Interviewer: The target is a Nudix hydrolase domain-containing protein from Cytophagales.

Target sequence: MPSSNASVSDPLLQAYAGIARVRVCGLLVQDGTLLLTAHRGLLPRQLSFWSPPGGGWQFGETLQQCLAREFEEETGLAVTVGRFLHLHEFKGPGLQALELFFEVQPTQAGSTPRLGHDPEHGPEAQLLTELAFLTPRQLGQLLPTQVHPVLRDIISTDDVFIPQVRFQ

Starting nanobody, numbered sequentially: QVQLVQSGGGLVQAGGSLRLSCAASVRLSGINPMGWYRQAPGKQRELVADIVSESIKDYADSGKGRFTISRDNAKNTVYLQMNRLKPEDTAVYYCHAKLLTLSGEEAWGQGTQVTVSS

Here is the predicted structure of the unmutated complex.
Amino acid sequence: MPSSNASVSDPLLQAYAGIARVRVCGLLVQDGTLLLTAHRGLLPRQLSFWSPPGGGWQFGETLQQCLAREFEEETGLAVTVGRFLHLHEFKGPGLQALELFFEVQPTQAGSTPRLGHDPEHGPEAQLLTELAFLTPRQLGQLLPTQVHPVLRDIISTDDVFIPQVRFQ
Amino acid sequence: QVQLVQSGGGLVQAGGSLRLSCAASVRLSGINPMGWYRQAPGKQRELVADIVSESIKDYADSGKGRFTISRDNAKNTVYLQMNRLKPEDTAVYYCHAKLLTLSGEEAWGQGTQVTVSS
């Protein structure tokens, strides 16, 4: 493998980096908990960032198709997409998006989620590092910057069903 | 039926260390929380530590600073590292899990004796 001390960036690729996206996210509530993902590499000191599963809307799919696809990729669960709940402008480390939040339910009750991964990358290359059902109290043990704003002030999982619109 | 299989434990001198393991028959993502209780003779069963994620752990005061709980999702296993053991840590240690995907049912391991000699 060639070794080089020079860092060369393609200015055209730099001009398209950081493209704002539409993201679709799913709120799955079960027994007073929310199913959430954790990502590393978005915050200093390898702190995890916890958020609802979801991902970027791709050309050629509906928002519901996007959410079902992304939710299954990250959690292993097939879900049905329910009502729309939140519209959120998000600007954070490495991500700028308009985010749409929908209620979701597993298509088969009692299914156990699993942490998703990309088979072309090892575990250390993946930003998605954890998947868990968390209570609002457990979320409250984290720093506010470690928790997606849609979850930051909830006391009960019922709070996520109060529709919100938030712009920066 | 979810099964929790414990390993580790035994006899150790005061100041020594032991590591307890508990393997679950289901993925840990369906559990909140998983951890350890202990019961000394004539005492009530008490929480030692539990874990939901590597970022979210609780410890009882009796083991805080000496005990570390961790998990390995690939092996569906939770570990309790116990350092600087004292005779008052002598007890039967039980793995415990609350199973969110089974309507909140609880599962218990078979128990592992830990004996700390002075």

Designer: All structures here are computed, and so is every verdict on whether a change strengthens, weakens or maintains binding; nothing is measured.

Interviewer: In the binder's CDR2, Ile56 rests against the target's Leu134, Gln138 and Leu142. What does I56V do?

Designer: It is predicted to leave binding about the same. Valine keeps the contacts with Leu134 and Gln138 but loses Leu142, while the binder's Ser55 picks up the target's Trp50. A slightly shorter hydrophobic side chain seems to cover enough of this patch. With no advantage to the change, Ile56 stays.

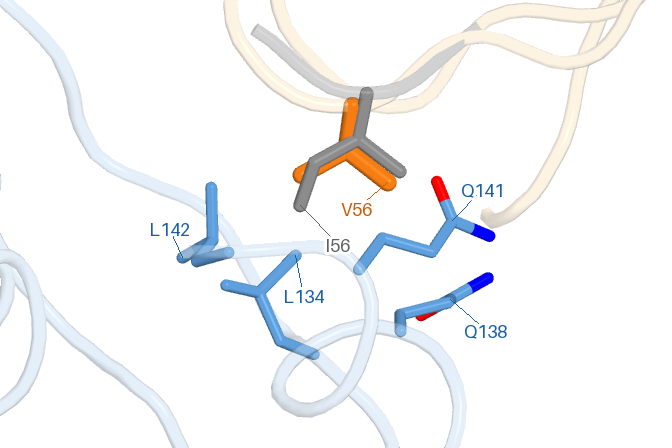
Position 56 in the I56V variant, with the old side chain in gray, the new one in orange and the target's Leu134, Gln138, Gln141 and Leu142 in blue. Throughout, dashed lines are the polar contacts of just the one model drawn; the description keeps to bonds found in a majority of the models.

Interviewer: Val52, also in CDR2, lies against the target's Leu134. How does V52N fare?

Designer: This substitution is predicted to impair binding severely, and the variant has no reliable docked position. Asparagine is close to valine in size, but its amide needs hydrogen-bond partners that a leucine side chain cannot supply. That mismatch is the likely problem, and Val52 is retained.

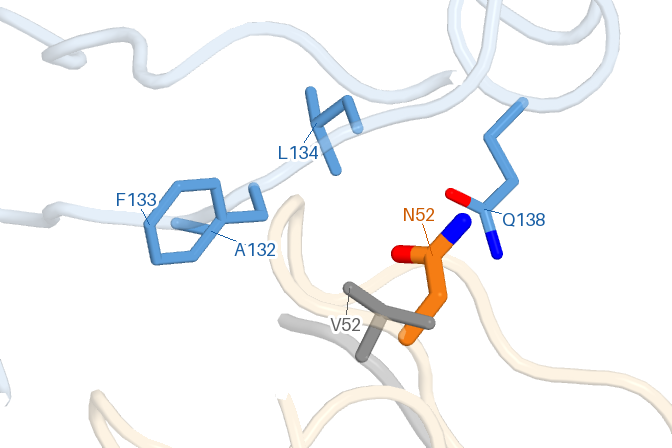
V52N laid onto the earlier design's pose, near the target's Ala132, Phe133, Leu134 and Gln138.

Interviewer: In CDR3, Leu100 touches the target's Phe133 and hydrogen-bonds through its backbone to Gln30. What about L100E?

Designer: It is expected to reduce affinity sharply. The binder shifts, and Glu100 hydrogen-bonds to the target's Thr112 instead. The binder's Ile31 and Ser53 find new contacts, but its Asn32 loses a hydrogen bond to the backbone of Phe133. A carboxylate is probably a poor substitute for leucine against an aromatic ring. The starting sequence remains the best design so far.

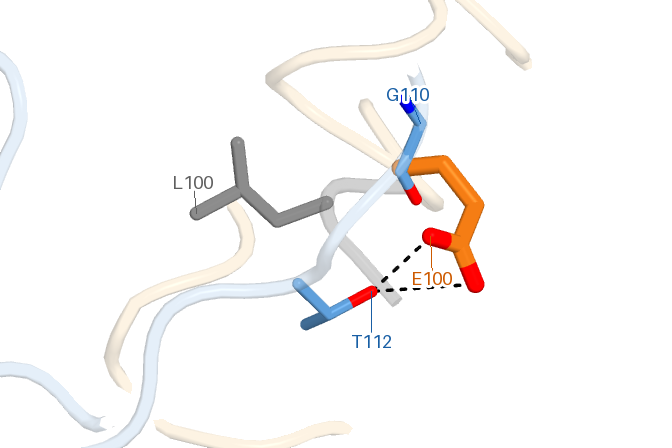
L100E with the old binder laid onto the new pose, beside the target's Gly110 and Thr112.

Interviewer: Take S55T with G104R. Ser55 in CDR2 only grazes the target's Ser48, Trp50, Glu130 and Leu142, and Gly104 in CDR3 has no consistent contact.

Designer: Together they are predicted to boost binding, so both carry forward in the best design so far. Thr55 still only brushes the surface, at Trp50, Leu142 and Gln146. Arg104 lies against the target's Phe133, and the binder's Leu102 gains a backbone hydrogen bond to Gln30. Arginine's long chain and flat, charged tip suit an aromatic neighbor, which may help, but this variant cannot divide the credit between the two substitutions.

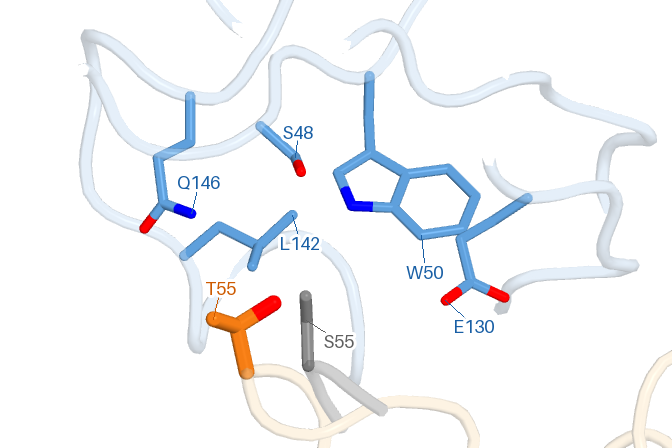
S55T among the target's Ser48, Trp50, Glu130, Leu142 and Gln146.

Interviewer: In that design, the binder's Leu100 nestles among the target's Pro113, Leu131, Ala132 and Phe133. What happens with L100A?

Designer: The substitution is predicted to diminish binding. Alanine holds no lasting contact and the binder moves, bringing its Ile31 against Pro113, Leu131 and Ala132. The binder's Asn32 loses its bond to the Phe133 backbone, and Ile56 leaves Leu142. A methyl group seems too small to hold this hydrophobic spot, so leucine stays.

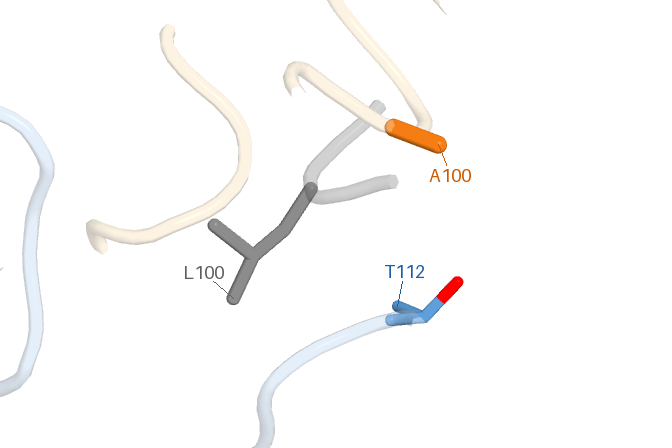
L100A with the old binder laid onto the new pose, near the target's Thr112.

Interviewer: Now S53H with R104A. Ser53 in CDR2 is in light contact with the target's Trp50 and Glu130, and Arg104 sits on Phe133.

Designer: That pair is expected to reduce affinity greatly, leaving no dependable pose, and it is dropped. Histidine could crowd a space that suits serine, while alanine removes the long side chain that reaches Phe133. Either change, or both, could be responsible.

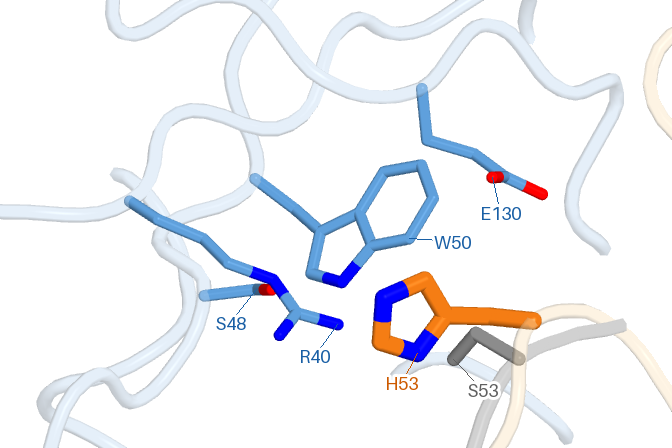
S53H with the target's Arg40, Ser48, Trp50 and Glu130.

Interviewer: Asn32 in CDR1 touches the target's Ala132 and Phe133 and hydrogen-bonds to the latter's backbone. Ile56 contacts Trp50, Leu134, Gln138 and Leu142. What do N32Y and I56M do together?

Designer: They are predicted to impair binding badly, and neither is kept. No convincing complex emerges. Tyrosine is probably too bulky to reproduce asparagine's close approach to the backbone, and methionine is longer and more flexible than isoleucine. Since they change together, this says little about methionine alone.

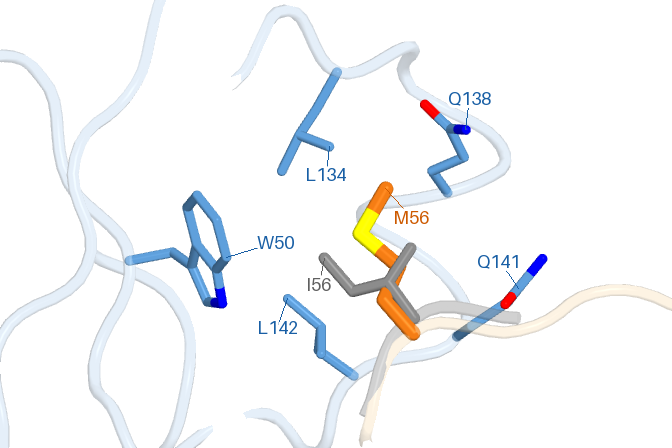
I56M laid onto the earlier design's pose, with the target's Trp50, Leu134, Gln138, Gln141 and Leu142.

Interviewer: And N32K with L100V? Both original binder residues touch the target's Ala132 and Phe133, with Asn32 supplying the hydrogen bond and Leu100 also reaching Pro113 and Leu131.

Designer: This variant is predicted to diminish binding drastically, again without a trustworthy pose. Lysine puts a long, charged chain where a compact amide fits, and valine has less reach than leucine. Both act on the same stretch of the target, and their effects cannot be separated. The best design so far is unchanged.

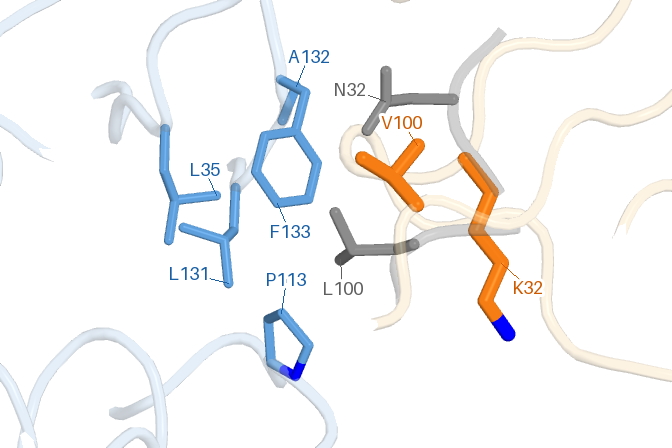
L100V and N32K laid onto the earlier design's pose, near the target's Leu35, Pro113, Leu131, Ala132 and Phe133.

Interviewer: Lys57 in CDR2 makes a backbone hydrogen bond to the target's Gln141. What is the effect of K57T?

Designer: It is expected to enhance affinity, and it joins the best design so far. Thr57 itself hardly meets Gln141, but the contacts around it rearrange. The binder's Ser53 and the backbone of Glu54 hydrogen-bond to the target's Glu130, and Val52 moves from Leu134 to Gln138. Meanwhile Ile56 loses Gln138, and the binder's Arg71 loses a salt bridge with Glu130. Threonine may settle the loop differently, though this mix of gains and losses gives no clear explanation.

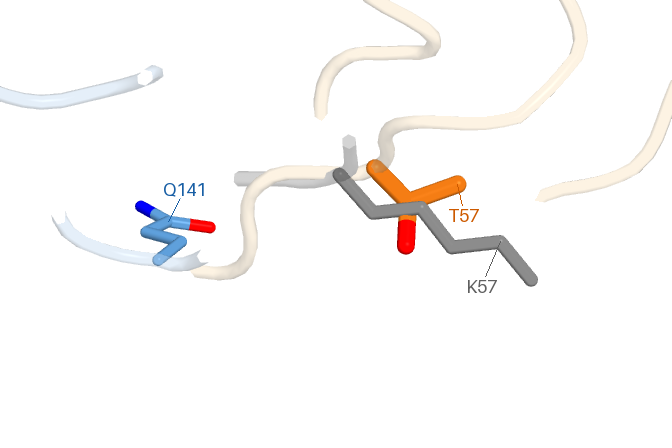
K57T beside the target's Gln141.

Interviewer: Consider T55K with D58L in CDR2. Thr55 now hydrogen-bonds to the target's Glu130, while Asp58 forms a salt bridge with Arg137 and a hydrogen bond with Gln141.

Designer: The combination is predicted to impair binding heavily and is set aside. Lys55 only skims Ser48 and does not pair with Glu130, despite their opposite charges. Leu58 touches Arg137 but cannot form a salt bridge. The binder's Val52 and Ile56 regain Leu134 and Gln138, respectively, while Glu54 loses its bond to Glu130. Giving up polar interactions at both positions probably accounts for the drop, in unknown shares.

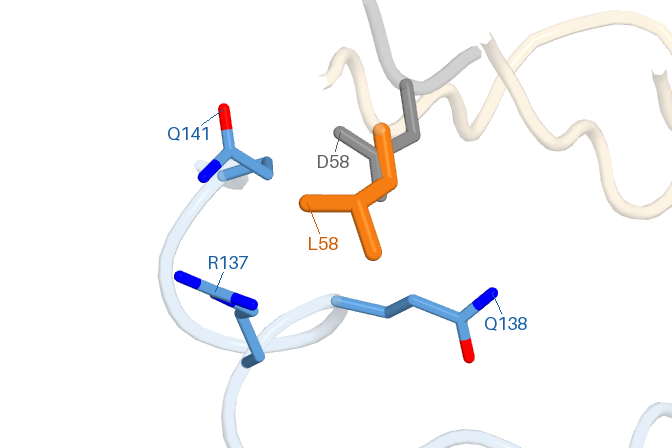
D58L with the target's Arg137, Gln138 and Gln141.

Interviewer: What about S53M with L102E? Ser53 touches the target's Trp50 and hydrogen-bonds to Glu130. Leu102 in CDR3 lies against Leu77, Pro106, Ala109 and Ser111, with a backbone bond to Gln30.

Designer: These are expected to reduce affinity steeply, with no well-defined pose, so neither carries forward. Methionine lacks serine's hydroxyl and takes more room, while glutamate brings a charge to a largely nonpolar patch. Both are plausible causes.

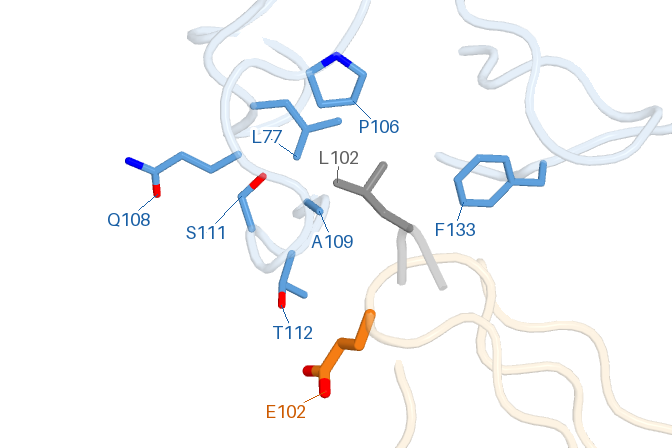
L102E laid onto the earlier design's pose, among the target's Leu77, Pro106, Gln108, Ala109, Ser111, Thr112 and Phe133.

Interviewer: The binder's Pro33, in CDR1, makes no regular contact with the target. How does P33S turn out?

Designer: It is predicted to improve binding, giving a new best design so far. Serine makes no regular contact either. Elsewhere, the binder's Arg104 gains a hydrogen bond to the target's Thr33, Val52 returns from Gln138 to Leu134, and Ile56 regains Gln138. The binder's Asn32 loses Ala132, and Glu54 loses its bond to Glu130. The benefit looks indirect: removing proline's ring may let the backbone next to Asn32 relax, though the contacts do not establish that.

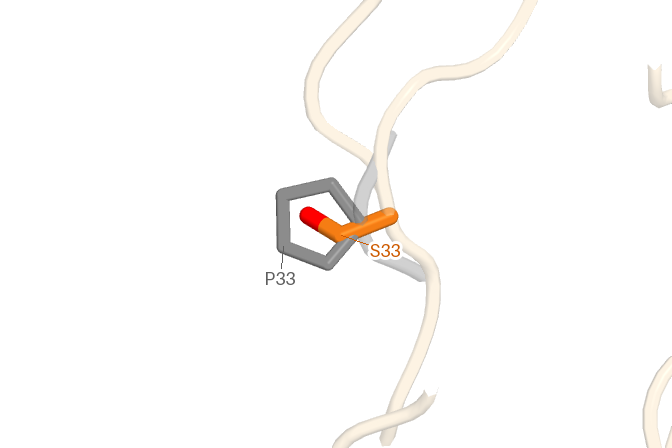
Close-up of P33S, with no target residue near enough to be drawn.

Interviewer: In this design, the binder's Leu100 rests on the target's Phe133. What does L100I do?

Designer: It is predicted to diminish binding, so leucine is retained. Isoleucine actually touches more of the target, meeting Pro113 and Leu131 as well as Phe133, and the binder's Asn32 regains Ala132. Those contacts do not explain the loss. Branching closer to the backbone may fit less comfortably, which would suggest that shape matters here as well as hydrophobicity.

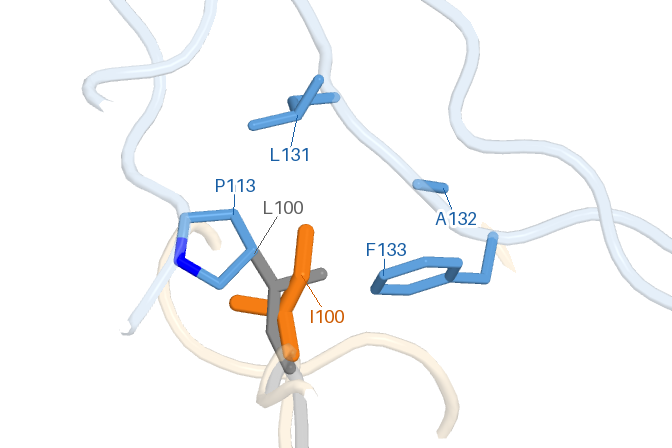
L100I with the target's Pro113, Leu131, Ala132 and Phe133.

Interviewer: The binder's Asn32 still touches the target's Phe133 and hydrogen-bonds to its backbone. What happens with N32I?

Designer: On its own, this substitution is predicted to impair binding profoundly, and no credible pose remains. Isoleucine is similar in size, but its side chain cannot hydrogen-bond. It would probably cover a polar backbone group without satisfying it. Asn32 stays.

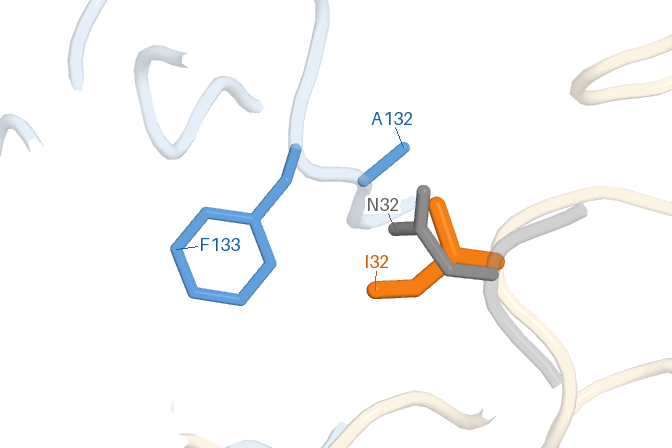
N32I beside the target's Ala132 and Phe133.

Interviewer: And N32D, at that same contact with the target's Phe133?

Designer: It is expected to reduce affinity, though less than isoleucine does, and it is not adopted. Aspartate keeps both the backbone hydrogen bond and the contact with Phe133, but the binder's Arg104 loses its bond to the target's Thr33. The matching shape probably preserves the pose, while a charge may be more costly to bury than a neutral amide.

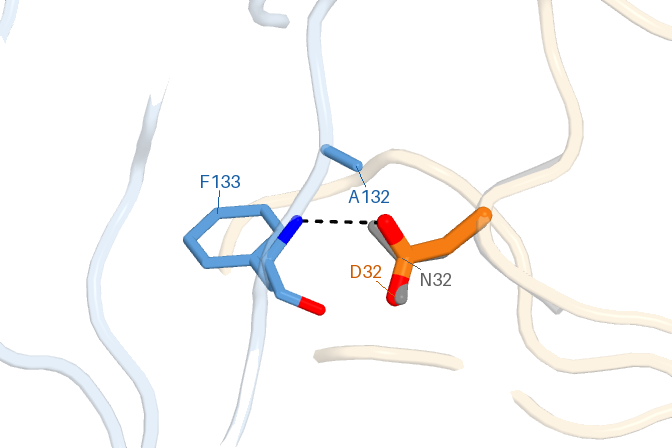
N32D beside the target's Ala132 and Phe133.

Interviewer: Which design is best overall?

Designer: The one carrying P33S, S55T, K57T and G104R. It is predicted to improve binding greatly over the start, and its modelled interface is a confident one.

Its sequence is: QVQLVQSGGGLVQAGGSLRLSCAASVRLSGINSMGWYRQAPGKQRELVADIVSETITDYADSGKGRFTISRDNAKNTVYLQMNRLKPEDTAVYYCHAKLLTLSREEAWGQGTQVTVSS

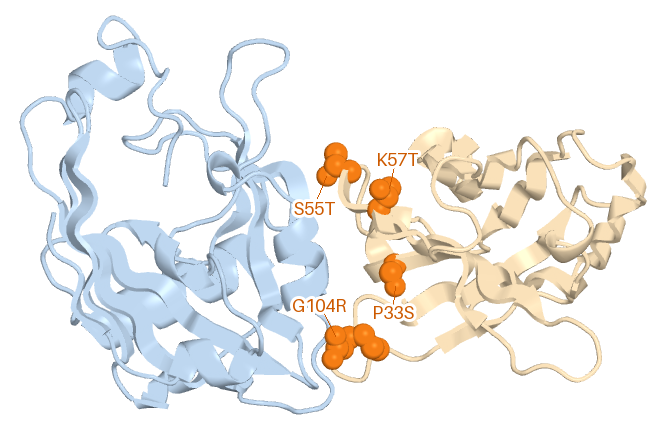
The whole final complex, with the target in pale blue, the binder in pale orange and the side chains that differ from the start as orange spheres.

Interviewer: What does this target want from a binder?

Designer: The predictions favor a close fit around the target's Phe133 and Leu134. That means a compact, neutral amide at binder position 32 to bond with the Phe133 backbone, leucine at 100 against its side chain, and nonpolar valine at 52 against Leu134. Ile56 extends the packing to Trp50, Gln138 and Leu142, and valine does about as well there in the starting design.

Around that center, the modelled interface uses the binder's Ser53 against the target's Trp50 and Glu130, Asp58 paired with Arg137, and Leu102 on Pro106 and Ala109. Arg104 lies on Phe133, hydrogen-bonds to Thr33 and the Gln30 backbone, and forms a salt bridge with Asp31. The evidence for these four binder positions, and for Thr55, comes only from paired substitutions. Serine at 33 and threonine at 57 are each favored, apparently through indirect effects.

The predictions argue against an amide at binder position 52, against charge, a much smaller side chain or altered branching at 100, and against a hydrophobic or acidic replacement for Asn32. More tentatively, they discourage bulk at 32 or 53, charge at 102, and giving up the polar contacts at 55 and 58.